# Point mutations in an antibody Fv directed at a KTSC domain-containing protein

The target was a KTSC domain-containing protein from Actinomycetes: MNMTPVTSDNVRAVGYDHGTQVLRVTFRSGGTYDYYNVPVHLFEVMLLPHPWRRVGRQIKAHRYSRVAA

The starting antibody Fv, numbered sequentially along each chain, was: VH: QVQLVQSGAEVKKPGASVKVSCKASGYTFTFYAINWVRQAPRQGLEWMGMIMPKLNFIRYAQKFKDRVTMTRDTSTSTVYMELSSLRSEDTAVYYCARFNLGTDDNYGLAYWGQGTLVTVSS VL: DIVMTQTPLSLSVTPGQPASISCRSSESLVSPGLGSLLYWYLHKPGQPPQLLIYLVSNRYSGVPDRFSGSGSGTDFTLKISRVEAEDVGVYYCMQTNKLPFTFGGGTKVEIK

Here is the predicted structure of the unmutated complex.
């Protein structure tokens, strides 16, 4: 899964698997999380500046798991 | 006042290509995906693909992936859709539309261009 | 691809009478935190599609309150409580839960 850096105080990078609809988020505080069944347009918003303030609530409502280090 | 203004009608022969423009104004161009939707005579609406201008992130409907190319020019806030190897069944009105979910309101495809008629005839 | 099935294909309605259009998706359209990603459009000849209803049941700005949407998951309905002449056109449901975005086949509404 390709990770794209983003302009954010909270998020370092994001990636998206189109076939599985999995959004991967690496946070600046540490930790990488996979969010499941995420519509592609939420990933599109994650590529914008300060994305966590925009769609963080919606993304956190999805099932997720921590990616092992 | 979000506005999408498309290029004018075109008449093409089979096998040719057409490039339709969509100029955006009234919002931050790089913040929203532009989608292309068409309607052939007496047919339904058909999604062709989308482009997100900031990172040139593009997705095409499988039906068109070998013939469609979407590009953008951020300096003019314009997206382009080029369809090649035209056939008579490509005769349609082509629309650009801005998608919105999660940035302001969740309206989806609320803002549309006026449409561009492309006629493919011999 | 998510298949969107609309019924009926057409309606011929006496002015002032109600109309009901069904839309069924082949997969759930639920997006946690947003609800079901289902939209209704009216497409009149010579005009772009007009958004009527977003996220199942919310009327877009300027849409008369005689239009209402309901449903969840895979089953959705658009109702027009009293059809007027200006409501003539083809109605489409659309989903945005997965790419490609897909539309229903359309329901033509006419005045008889």

All structures and binding outcomes described here were computational predictions, not measurements.

(1) Light-chain Lys98, which rested against target Gln21, was mutated to Ser. The mutant came out far behind the parent in the prediction and had no reliable binding pose. Serine was probably too short to replace lysine's packing against Gln21.

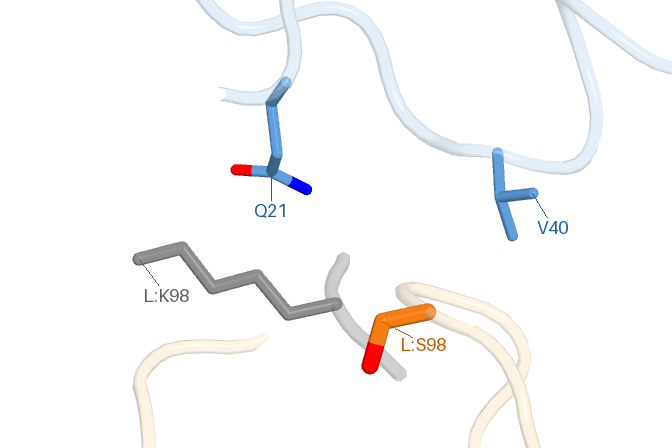
Light-chain Lys98 to Ser near target Gln21 and Val40, with the old side chain gray, the new one orange and target residues blue. Each close-up shows one of several predicted models, with close polar atoms joined by dashes; the text counts only contacts that most of the models share.

(2) Heavy-chain Phe99, packed against target His41, was changed to Leu. This was computed to be strongly unfavorable, and the complex could not be modelled with confidence. A branched side chain may have been a poor substitute for a flat surface against the histidine ring.

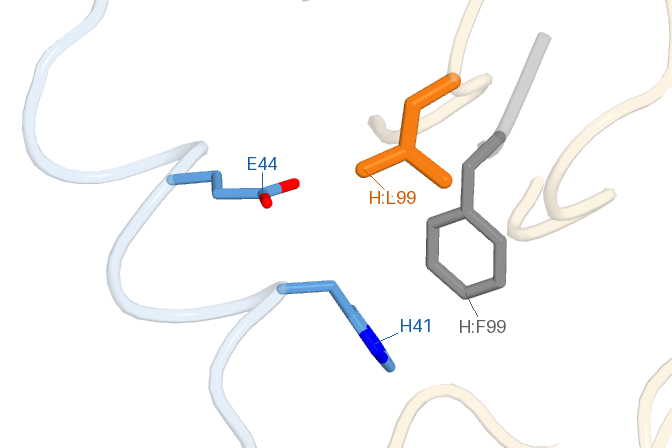
Heavy-chain Phe99 to Leu, with target His41 and Glu44.

(3) In CDR-H2, heavy-chain Met52 to Tyr replaced a residue lying against target Glu44. The prediction put the mutant far behind the parent. Its placement was uncertain, perhaps because a rigid ring could not fit where flexible methionine had.

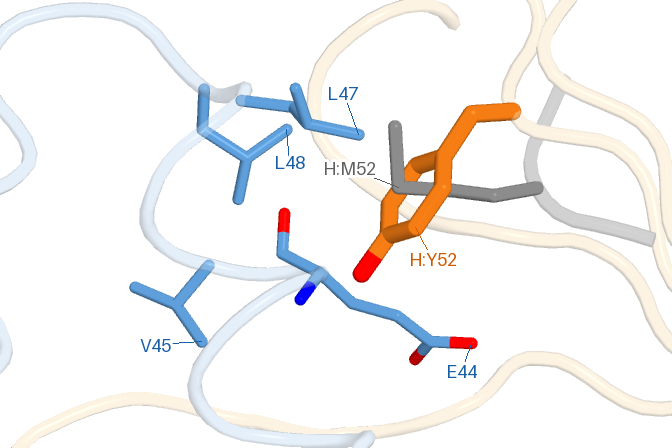
Heavy-chain Met52 to Tyr, with target Glu44, Val45, Leu47 and Leu48.

(4) Light-chain Ser31, which grazed target Pro39 and His62 from CDR-L1, was mutated to Ile. The computed effect was highly unfavorable. No dependable pose emerged, suggesting little room for a bulkier, branched residue.

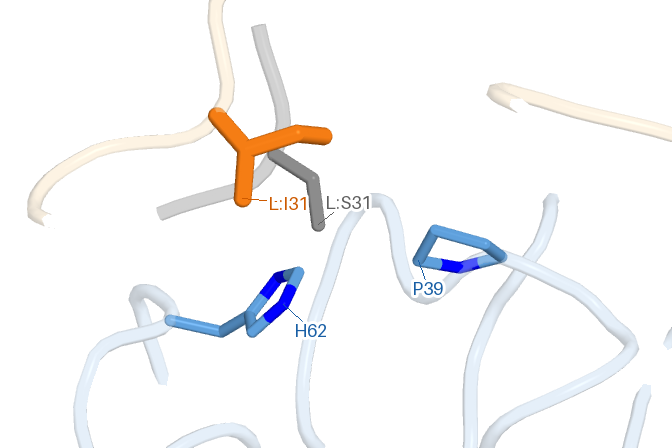
Light-chain Ser31 to Ile, overlaid on the parent's pose, with target Pro39 and His62.

(5) Heavy-chain Leu101 to Gln altered a CDR-H3 residue that packed against target His41. The mutant fell far behind in the prediction, with no well-defined binding mode. A polar amide presumably served this contact less well than a hydrocarbon side chain.

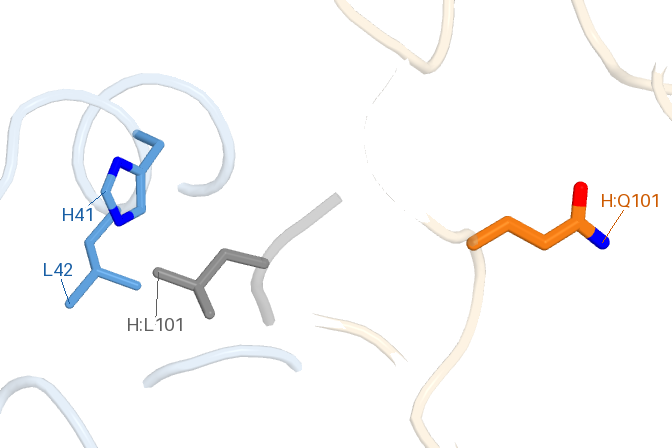
Heavy-chain Leu101 to Gln, overlaid on the parent's pose, with target His41 and Leu42.

(6) Heavy-chain Met52, the neighbor of target Glu44, was next changed to Asn. This was computed to be very unfavorable and left the pose unresolved. Since both a short polar residue and a large aromatic one fared badly, methionine's length and flexibility probably mattered.

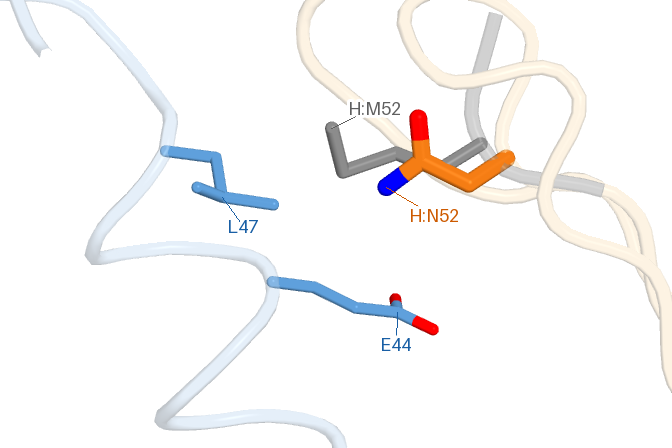
Heavy-chain Met52 to Asn, with target Glu44 and Leu47.

(7) Light-chain Gly33, in marginal contact with target Gln58 and Ala61, became Lys. The mutant came out far behind in the prediction and could not be placed reliably. Lysine may have crowded the interface or disturbed a CDR-L1 conformation that depended on glycine.

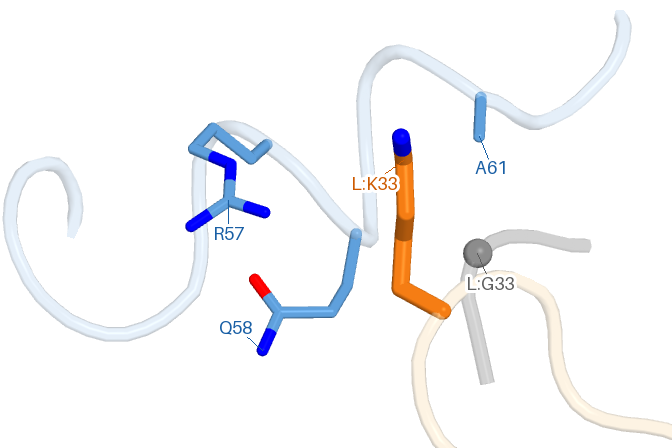
Light-chain Gly33 to Lys, with target Arg57, Gln58 and Ala61.

(8) Heavy-chain Leu55, which touched target Thr4 and Leu47 from CDR-H2, was mutated to Ile. The mutation was computed to be favorable, and this mutant became the parent. Isoleucine kept the Leu47 contact and exchanged Thr4 for target Phe43. Branching nearer the backbone apparently directed it toward these two hydrophobic helix residues.

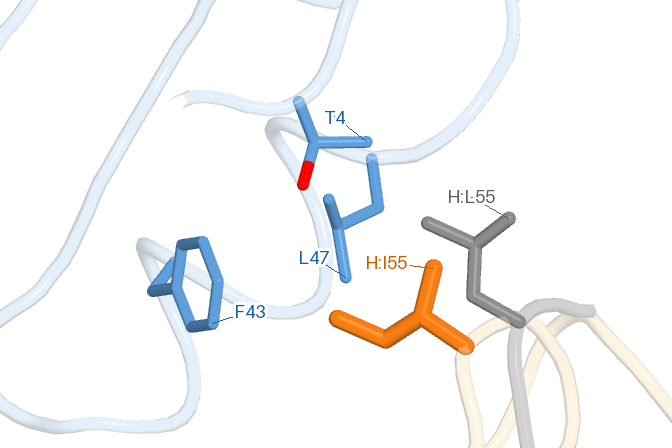
Heavy-chain Leu55 to Ile, with target Thr4, Phe43 and Leu47.

(9) Light-chain Leu99 to Val shortened a CDR-L3 side chain resting on target His18 and Val40. The mutant came out about level in the prediction, and the parent was retained. Valine reached both residues, so leucine's extra carbon seemed dispensable.

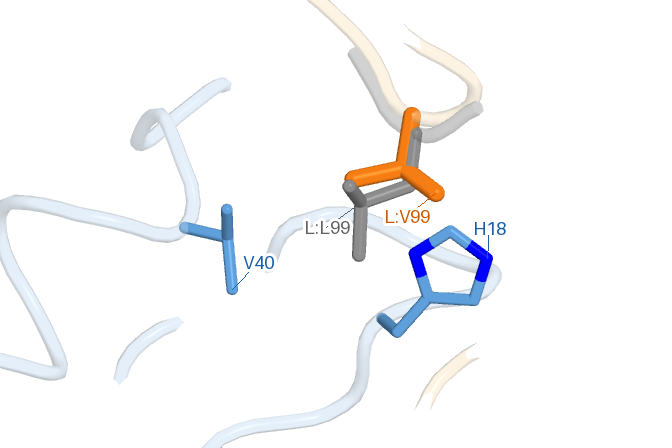
Light-chain Leu99 to Val, with target His18 and Val40.

(10) Light-chain Gly35, which made no consistent contact with the target, was changed to Pro. The computed result was strongly unfavorable, with no trustworthy pose. Direct contacts did not explain this, although proline's restricted backbone may have distorted CDR-L1.

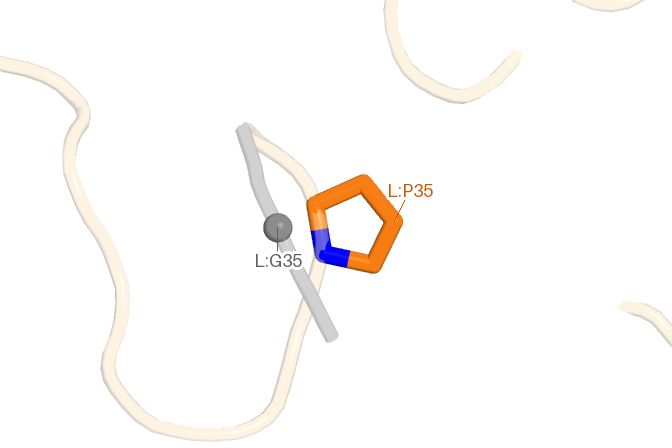
Light-chain Gly35 to Pro, with no target residue near enough to show.

(11) Heavy-chain Phe99 to Tyr added a hydroxyl to the ring lying against target His41. This mutant came out behind the parent in the prediction. Tyrosine still met His41, but heavy-chain Phe57 lost contact with target Val40, suggesting that accommodating the hydroxyl shifted the interface.

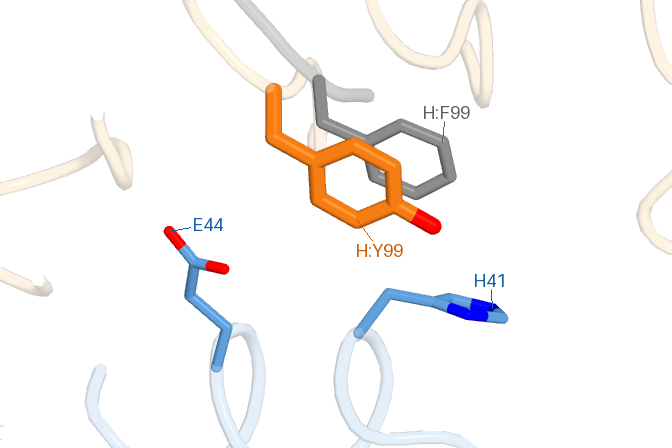
Heavy-chain Phe99 to Tyr, with target His41 and Glu44.

(12) Heavy-chain Phe99, the partner of target His41, was then mutated to Pro. This was computed to be highly unfavorable, and no convincing complex was obtained. Proline probably lacked the reach to cover His41 and may also have bent the base of CDR-H3.

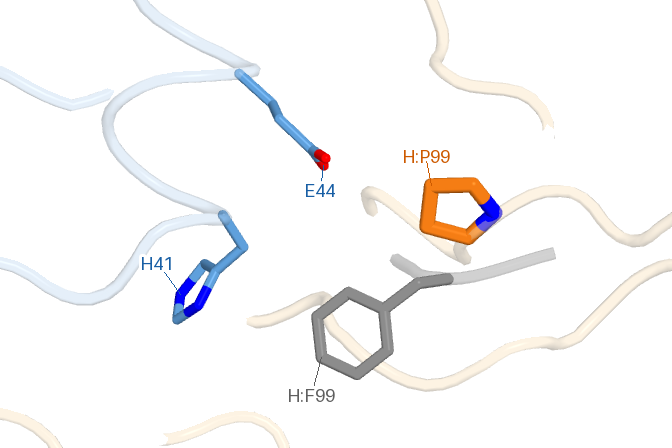
Heavy-chain Phe99 to Pro, with target His41 and Glu44.

(13) Light-chain Ser31 to Thr added a methyl group to a residue that brushed target Pro39 and His62. The prediction placed the mutant far behind. Threonine packed against target Arg53, while heavy-chain Arg59 lost its hydrogen bond to target His18 and light-chain Phe101 left target Val40. Even this small branch appeared to displace the antibody.

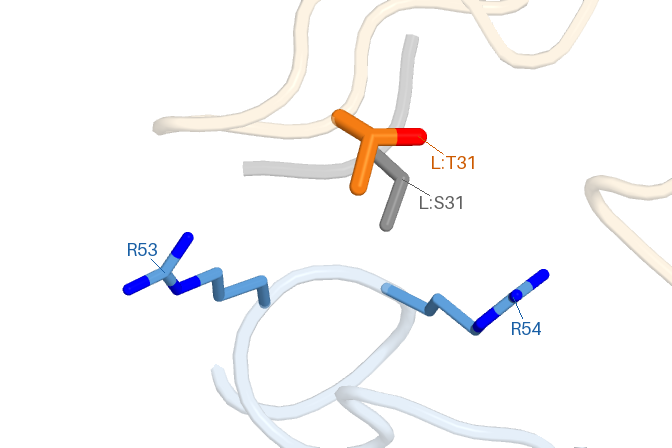
Light-chain Ser31 to Thr, with the parent overlaid on the mutant's pose, near target Arg53 and Arg54.

(14) Heavy-chain Thr103, which sat against target Val45, was changed to Phe. The mutation was computed to be unfavorable. The ring met target Arg54 instead, light-chain Leu37 gained contact with target His41, and heavy-chain Phe57 lost target Val40. The larger residue seemed to find a new partner at the expense of existing packing.

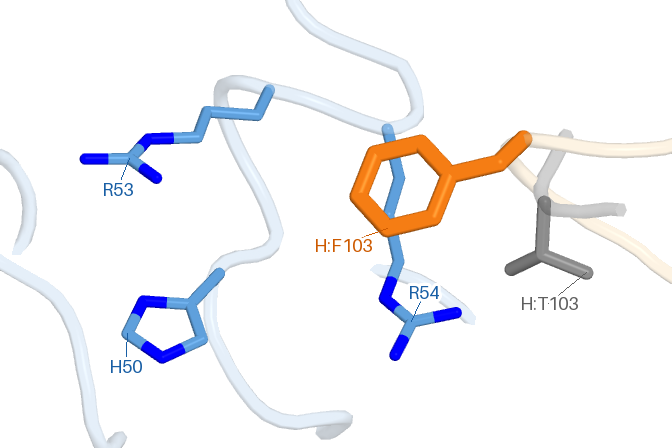
Heavy-chain Thr103 to Phe, with the parent overlaid on the mutant's pose, near target His50, Arg53 and Arg54.

(15) In CDR-H1, heavy-chain Ala33, whose backbone hydrogen-bonded to target Glu44, was mutated to Ser. The mutant came out ahead in the prediction and became the parent. Serine preserved the backbone bond and also bonded to Glu44 through its hydroxyl, probably satisfying the carboxylate better with little added bulk.

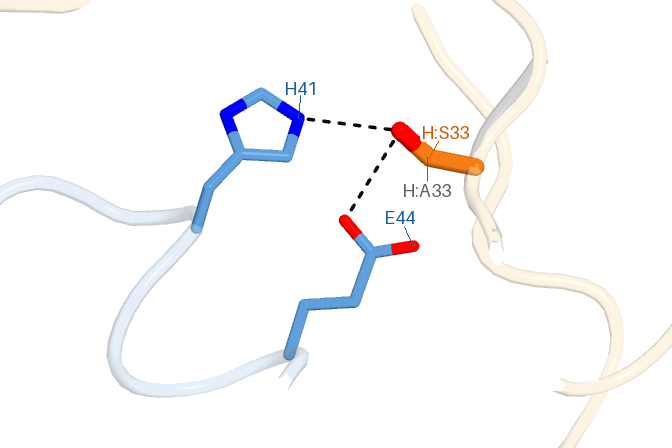
Heavy-chain Ala33 to Ser, with target His41 and Glu44.

(16) Light-chain Ser31 to Ile was made in this new parent, where the serine still skimmed target Pro39 and His62. The computed effect was again strongly unfavorable. The antibody adopted a different pose, with isoleucine against target Arg53 and Arg54, supporting the inference that the parent's arrangement needed a small residue here.

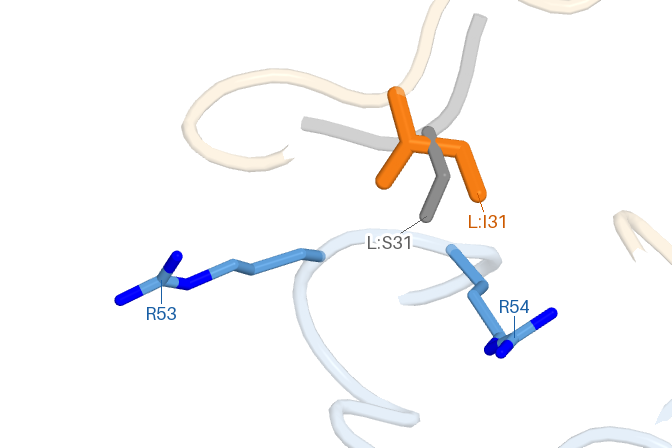
Light-chain Ser31 to Ile, with the parent overlaid on the mutant's pose, near target Arg53 and Arg54.

(17) Heavy-chain Phe99, still packed against target His41, was changed to Arg. The mutant came out far ahead in the prediction and was carried forward. Arginine lay against both His41 and target Glu44, forming a salt bridge with the latter. Elsewhere in CDR-H3, heavy-chain Asp105 gained a hydrogen bond to target Gln58 and heavy-chain Tyr107 settled against target His41 and Val45, while heavy-chain Leu101 left His41. The long side chain and flat guanidinium group probably replaced the ring's packing while supplying a complementary charge.

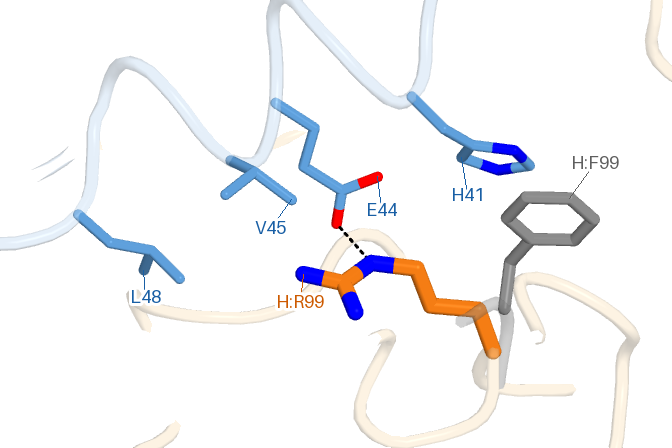
Heavy-chain Phe99 to Arg, with target His41, Glu44, Val45 and Leu48.

(18) Heavy-chain Ile55, in contact with target Phe43 and Leu47, was mutated to Tyr. This was computed to be unfavorable, so Ile55 stayed. Tyrosine touched target Thr4 and Leu47, heavy-chain Met52 traded Phe43 for Leu47, and heavy-chain Met50 and Leu101 gained packing against target Glu44. However, the backbone of heavy-chain Ser33 lost its hydrogen bond to Glu44, and heavy-chain Lys54 lost its bond to the Leu47 backbone. The bulky ring likely pushed its neighbors out of position.

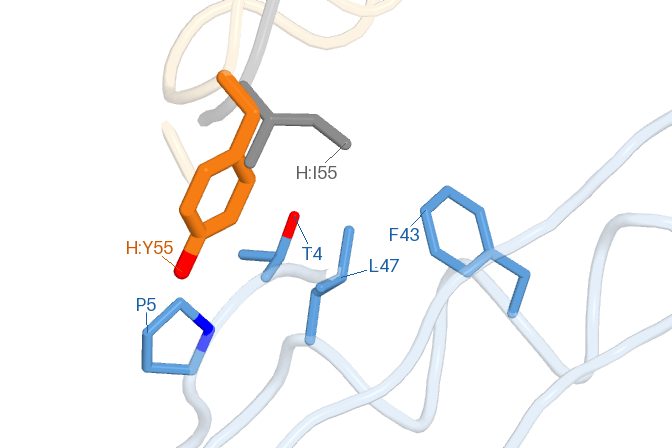
Heavy-chain Ile55 to Tyr, with target Thr4, Pro5, Phe43 and Leu47.

The best design combined the heavy-chain mutations Leu55 to Ile, Ala33 to Ser and Phe99 to Arg. It came out far ahead of the start in the prediction, with a confidently modelled interface. Its sequence was: VH: QVQLVQSGAEVKKPGASVKVSCKASGYTFTFYSINWVRQAPRQGLEWMGMIMPKINFIRYAQKFKDRVTMTRDTSTSTVYMELSSLRSEDTAVYYCARRNLGTDDNYGLAYWGQGTLVTVSS VL: DIVMTQTPLSLSVTPGQPASISCRSSESLVSPGLGSLLYWYLHKPGQPPQLLIYLVSNRYSGVPDRFSGSGSGTDFTLKISRVEAEDVGVYYCMQTNKLPFTFGGGTKVEIK

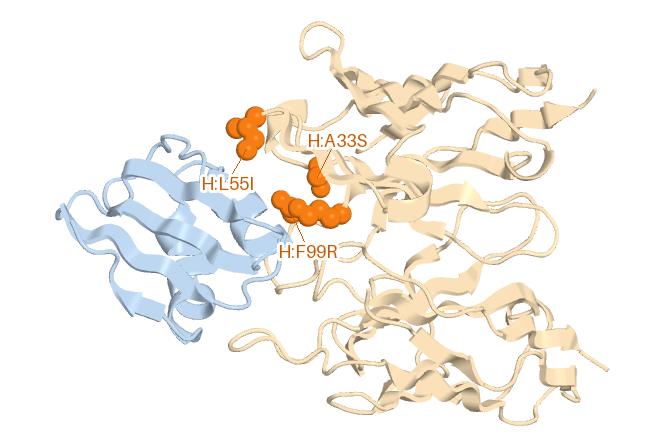
The final complex, with the target pale blue, the antibody pale orange and the mutated side chains as orange spheres.

Overall, the predictions favored a binder built around the target helix bearing Val40, His41, Phe43, Glu44 and Leu47. Glu44 was best served by a positive charge from heavy-chain Arg99, which also covered His41, and by a small hydrogen-bond donor at heavy-chain Ser33. The helix's hydrophobic residues suited flexible heavy-chain Met52 and compact, branched Ile55, alongside the ring of Phe57. On the light chain, the predictions preferred lysine to serine at position 98, against target Gln21, and accepted Leu or Val at position 99, against target His18 and Val40.

The predictions disfavored the aromatic replacements tried at heavy-chain positions 52, 55 and 103, Asn at 52, and Leu, Pro or Tyr at 99. Gln at heavy-chain 101 was also disfavored, though it was tried only alongside Phe99. Finally, they favored keeping light-chain Ser31, Gly33 and Gly35, small residues that made little or no contact with the target yet tolerated none of the larger replacements tried.